Mutational analysis of a minibinder against FliN

The target is the flagellar motor switch protein FliN.

Target sequence: MSDEAIEDIHDAHGLLNSYEDILDITVDFVSELGTTNMSVSELLKLEVGSVIDLEKPAGESVELYINKRIFGKGEVMVYEKNLAIRINEILDSKTVLQYFKKEI

Starting binder sequence: SEEVEEIIEEAAELIAELAEELKKAKTPEEAYDTLIFWFIVISFHIRRKGKGLSDEEVERLKRLAAPGMLELYHAAVEALRRQ

Structure prediction before any mutation:
Amino acid sequence: MSDEAIEDIHDAHGLLNSYEDILDITVDFVSELGTTNMSVSELLKLEVGSVIDLEKPAGESVELYINKRIFGKGEVMVYEKNLAIRINEILDSKTVLQYFKKEI
Amino acid sequence: SEEVEEIIEEAAELIAELAEELKKAKTPEEAYDTLIFWFIVISFHIRRKGKGLSDEEVERLKRLAAPGMLELYHAAVEALRRQ
């Protein structure tokens, strides 16, 4: 390893040595409005103006993810002219474990 | 107190689950993501179960959980880098 590069070698996630280090980490928060499947032939028929049904009933809560892992549920809303999420539920630890162990 | 002792025991069980999830990590980056996610899960567990406690005591419990979690994370990364 080179000497000058070493003081700059923190992996993309930095060094984690303490509780305080963990608190300073930035995570990705993502909400998923809905999902659907379609064939390639169906996809190739899409144009500007096409409507895709996401198969999520209006008013149903959407899933919230932290770094691509399920975190909770919320509802889509508008806040100061932007899309926003109001958190309805933060999943408890046992529910989170069930999401990861579902196909035992 | 019984409430605090129960929260500590539950957190220890969740830390044991972290250890199992870290075994599934195939890269240091996956281990890092696993640690961060489980710290968040455990932190919310402590806050939910500690609603009758002061904010200061809840923070203390979260702080107490971190060393064991970090130790598991460091061991997992070390094992991955030796291969």

All structures and binding outcomes described here are computational predictions, not experimental measurements.

The first mutant introduces R63M and L70V into the starting binder, the initial template, and its predicted affinity is lower. Met63 still touches target Tyr19 but cannot form the salt bridge that Arg63 makes with target Glu20. The shorter Val70 trades target Leu16, Ser18 and Ile22 for Asn17. Either loss could be responsible.

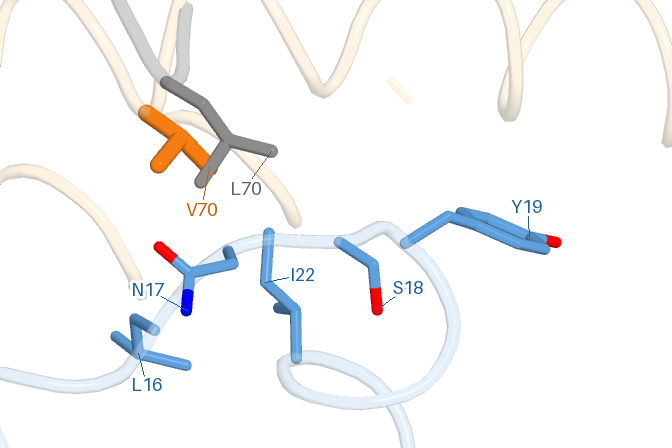
L70V near target Leu16, Asn17, Ser18 and Ile22, with the old side chain gray, the new one orange and target residues blue. In every panel, a dashed line is a polar contact in that particular model; the text counts only contacts that most of the models share.

F39V with R47P is predicted to destabilize the complex severely. Binder Phe39 lies against target Tyr19, Ile22 and Leu23, whereas Val39 reaches only Ile22. Position 47 has no stable target contact in either form, but proline may distort the binder's second helix.

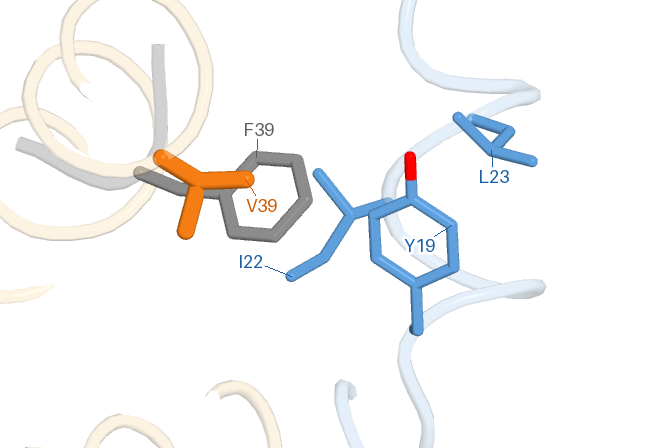
F39V beside target Tyr19, Ile22 and Leu23.

For I36T with F37I, predicted affinity is higher. Thr36 keeps the contact with target Ile25, while Ile37 retains target Arg69 but gives up Ile70, Val96 and Phe100. Binder Thr34 also loses its hydrogen bond to that arginine. These losses do not explain the gain. This mutant becomes the template.

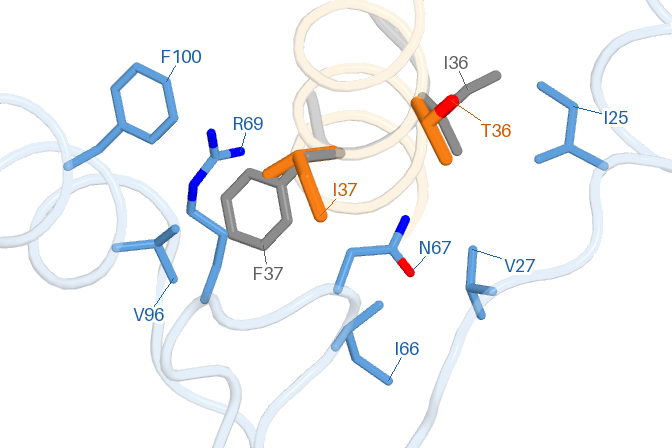
F37I and I36T with target Ile25, Arg69, Val96 and Phe100.

Combining I37M and I40Q is expected to hurt greatly. In the template, Ile37 rests on target Arg69, and Ile40 grazes target Val27, Ile66 and Phe71. A polar glutamine may suit that nonpolar patch poorly, but the mutant cannot be placed reliably on the target, so its contacts are unknown.

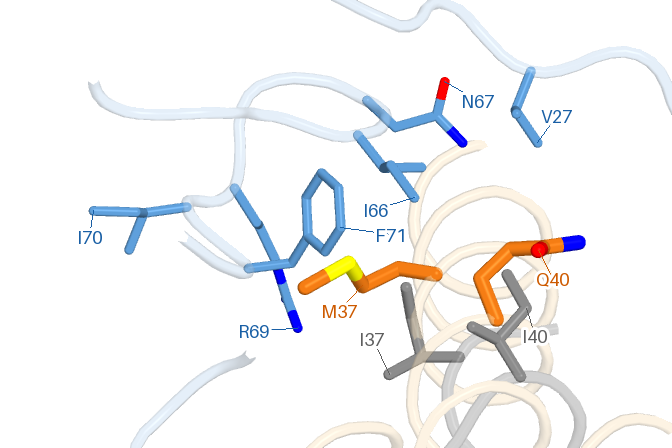
I37M and I40Q near target Val27, Ile66, Arg69 and Phe71.

The predicted effect of E29D with A66Y is strongly negative. Asp29 hydrogen-bonds to target His13, which Glu29 simply touches. Tyr66 meets target Tyr19 as the alanine does, but its bulk may crowd the site, since binder Glu59 no longer packs there. Contacts with target Ile25 and Asp92 also disappear.

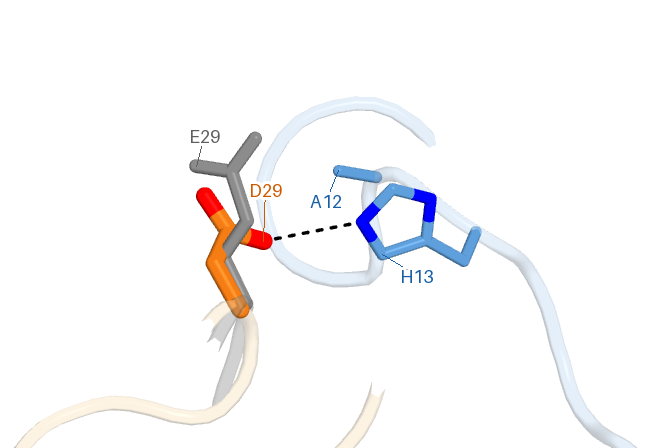
E29D beside target Ala12 and His13.

Together, L35F and W38Y are predicted to stabilize the complex. Leu35 only brushes target Leu16, whereas Phe35 sits against both Leu16 and Ile22, plausibly covering this hydrophobic surface better. Tyr38 preserves the tryptophan's contacts with target Leu97 and Phe100. Nearby, binder Thr36 and Phe39 release target Ile25 and Leu23, respectively. Neither mutation is tested alone, and both pass into the template.

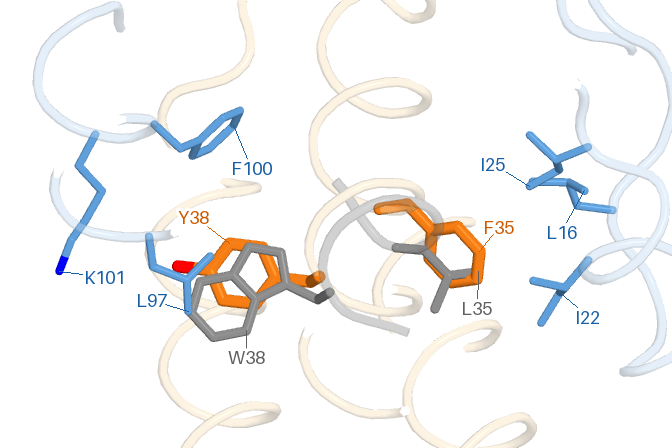
W38Y and L35F with target Leu16, Ile22, Leu97 and Phe100.

With D33N and K62M, predicted affinity is lower than for the new template. Neutral Asn33 gives up the salt bridge to target Arg69. Met62 makes less contact with target Tyr19 than the lysine does, and binder Glu59 loses its hydrogen bond to the same tyrosine.

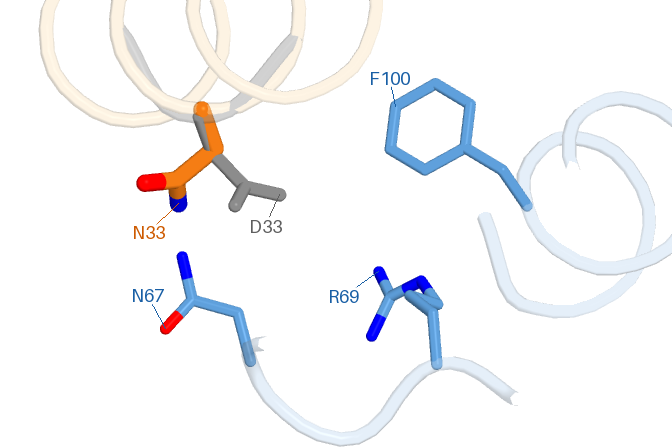
D33N near target Asn67, Arg69 and Phe100.

The mutant bearing Y32L and A75E has about the same predicted affinity, and the template is retained. Tyr32 spans target His13, Leu16 and Ile25, while Leu32 holds only Leu16, suggesting that the ring is dispensable. Position 75 has no lasting target contact either way.

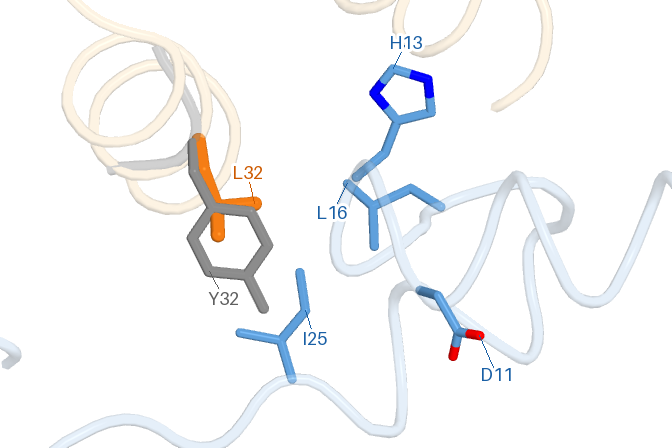
Y32L near target His13, Leu16 and Ile25.

When Y32L is paired with F39L, predicted affinity is much lower. Here Leu32 touches only target His13, and Leu39 keeps target Ile22 but loses Tyr19. Because Y32L is tolerated in the preceding mutant, removal of the binder's Phe39 ring is the likelier cause.

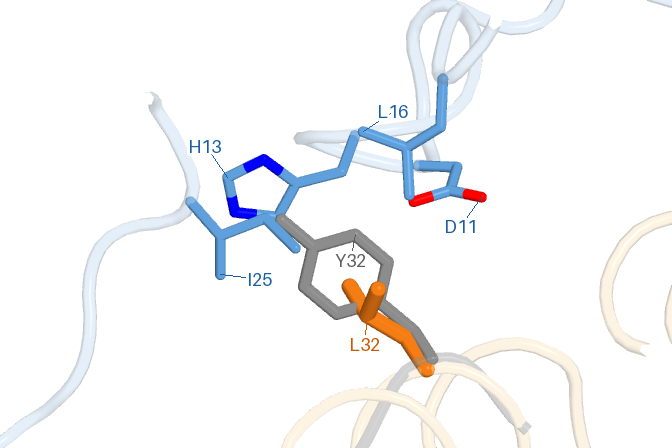
Y32L with target Asp11, His13, Leu16 and Ile25.

K23R and T27S are expected to make little difference and are not adopted. These positions, in the binder's first helix and a loop, do not steadily engage the target before or after mutation.

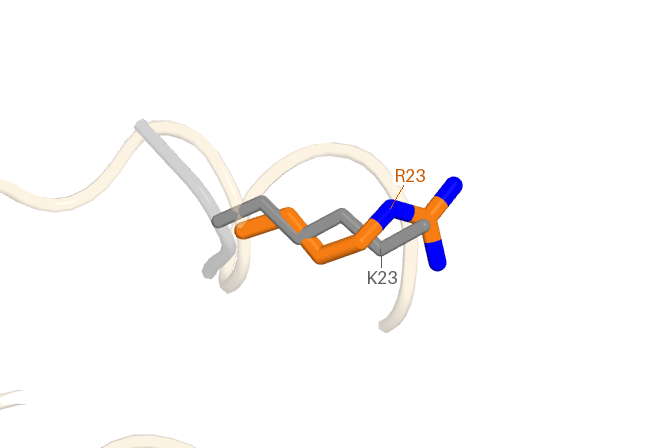
K23R, with no target residue close enough to be drawn.

F39Y plus R63P is predicted to destabilize the complex. Although still aromatic, Tyr39 loses target Tyr19 and keeps only Ile22. Pro63 touches that tyrosine but forfeits the salt bridge to target Glu20, and may strain the binder's third helix. Binder Glu59 also disengages from target Tyr19.

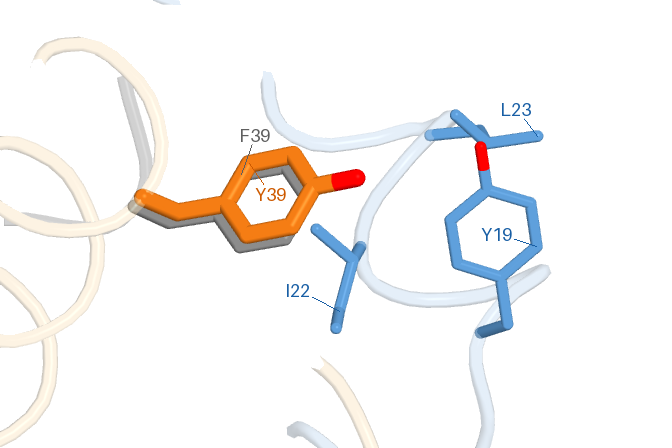
F39Y beside target Tyr19, Ile22 and Leu23.

For Y32R with K62R, the predicted effect is roughly neutral, leaving the template unchanged. Arg32 stays on target Leu16 and hydrogen-bonds to the backbone of target Gly14, perhaps offsetting the loss of target His13 and Ile25. Arg62, long and positively charged like lysine, remains against target Tyr19.

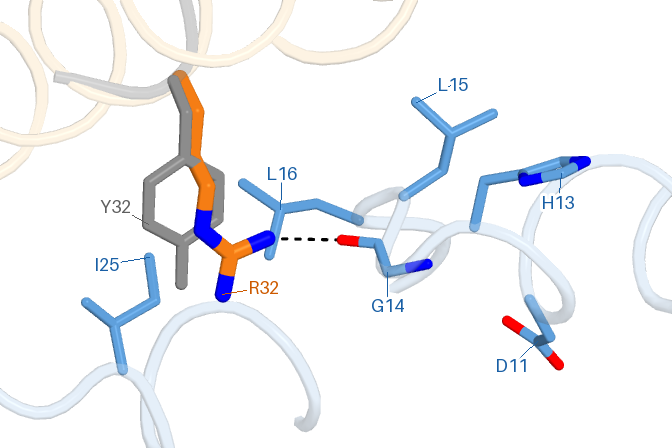
Y32R near target His13, Gly14, Leu16 and Ile25.

Introducing D33Y and T34W is expected to hurt. Tyr33 exchanges the salt bridge with target Arg69 for contact with Phe100, and Trp34 adds target Lys101 to the threonine's contact with Phe100. Binder Tyr38 meanwhile loses that phenylalanine, so the new rings may displace existing packing as well as remove a charge pair.

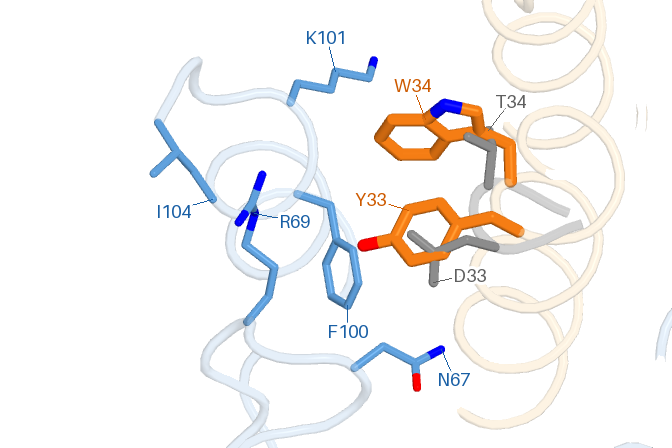
D33Y and T34W with target Arg69, Phe100 and Lys101.

Predicted affinity is essentially unchanged by E17D with Y38F, and neither is carried forward. The shorter Asp17 still forms a salt bridge with target Lys101. Phe38 covers target Leu97 and Phe100 as the tyrosine does, so the hydroxyl appears to contribute little.

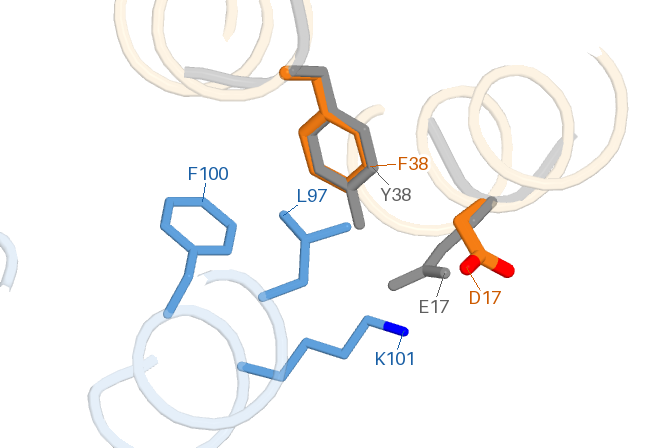
Y38F and E17D near target Leu97, Phe100 and Lys101.

The E29Q and Y32N mutant has a negative predicted effect. Gln29 loses the hydrogen bond to target His13, and the small, polar Asn32 leaves target His13 and Ile25 and only skims Leu16. The salt bridge from binder Asp33 to target Arg69 also breaks, which may contribute.

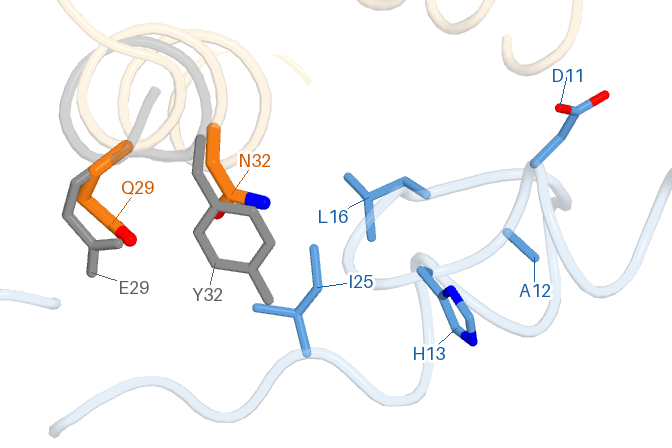
Y32N and E29Q with target His13, Leu16 and Ile25.

With E21Y and Y73K, predicted affinity is far lower. In the template, Glu21 lies against target Lys101 and Tyr73 against target Leu16. The mutations remove a complementary charge from one site and put a charge by a hydrophobic residue at the other. Whether either matters is uncertain, because the mutant yields no trustworthy bound structure.

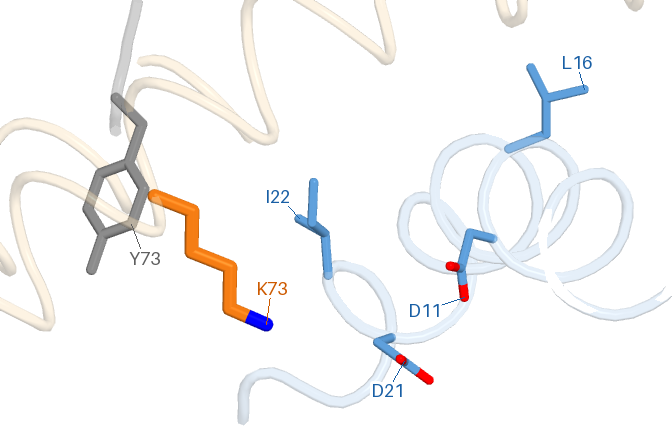
Y73K near target Leu16, Asp21 and Ile22.

E29F together with R48Q is expected neither to help nor to hurt appreciably, so the template stands. Phe29 replaces a hydrogen bond to target His13 with packing. Gln48 loses the arginine's hydrogen bonds to the target backbone at Ile90 and Leu91, along with its Asp92 contact. The contacts do not show why this costs so little.

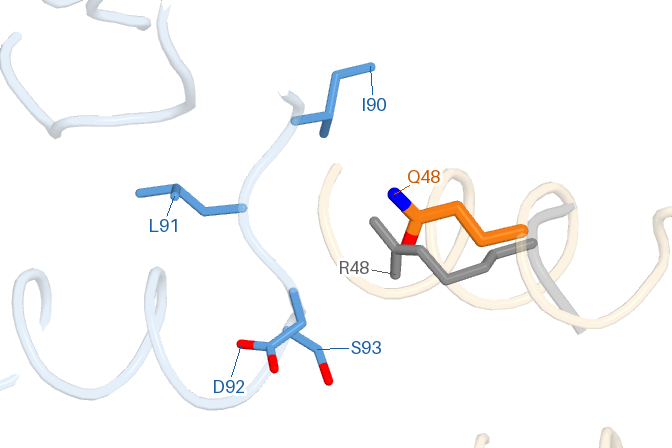
R48Q beside target Ile90, Leu91 and Asp92.

Pairing E21W with R63M is predicted to destabilize the complex. Trp21 maintains contact with target Lys101 and Met63 with target Tyr19, but the salt bridge to target Glu20 is lost. That loss recurs in each unfavorable mutant at binder position 63, suggesting that the charge pair matters.

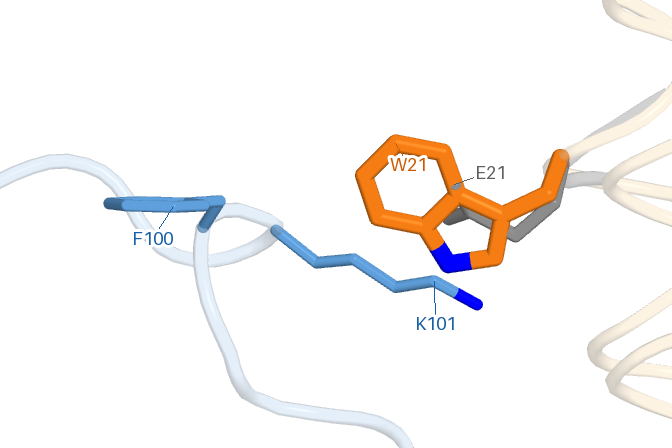
E21W near target Phe100 and Lys101.

For Y32K with V41P, the predicted effect is large and negative. Of the tyrosine's partners, Lys32 keeps only target Leu16. Pro41 retains target Ser93 and Leu97 and gains a backbone hydrogen bond to the serine, but loses target Val96. Since leucine and arginine can be tolerated at position 32, proline within the binder's second helix is the more probable cause.

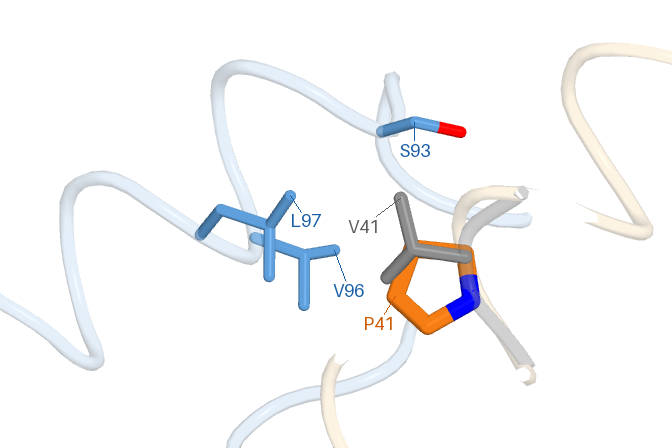
V41P beside target Ser93, Val96 and Leu97.

The best design overall carries L35F, I36T, F37I and W38Y. Its predicted affinity is much higher than that of the starting binder, and its interface is modelled with confidence.

Final binder sequence: SEEVEEIIEEAAELIAELAEELKKAKTPEEAYDTFTIYFIVISFHIRRKGKGLSDEEVERLKRLAAPGMLELYHAAVEALRRQ

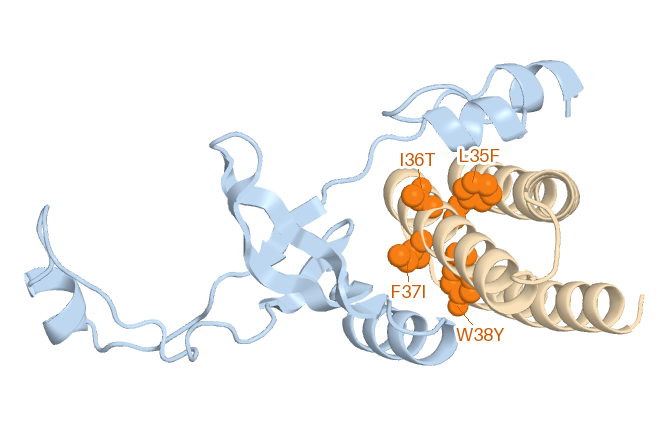
The final complex, with the target pale blue, the binder pale orange and side chains that differ from the start as orange spheres.

The predictions favor a binder whose second helix covers two hydrophobic regions of FliN. In one, aromatic Phe35 and Phe39, supported by Leu70 and Tyr73 from the third helix, engage target Leu16, Tyr19 and Ile22. In the other, aliphatic Ile37 and Val41 and a tyrosine or phenylalanine at position 38 meet target Val96, Leu97 and Phe100, while binder Phe44 covers target Phe71 and Ile90. Around these regions, the predictions favor acidic Asp33 opposite target Arg69 and basic Arg63 opposite target Glu20, with Glu59, a long basic residue at 62 and the small Ala66 surrounding target Tyr19. Binder positions 32 and 48 appear more permissive.

Changes to avoid include replacing binder Phe39, breaking either of those salt bridges, placing proline in the interface helices, adding bulk at 66, and putting glutamine at 40 or lysine at 73. Because every mutant carries two mutations, these preferences for individual positions remain inferences.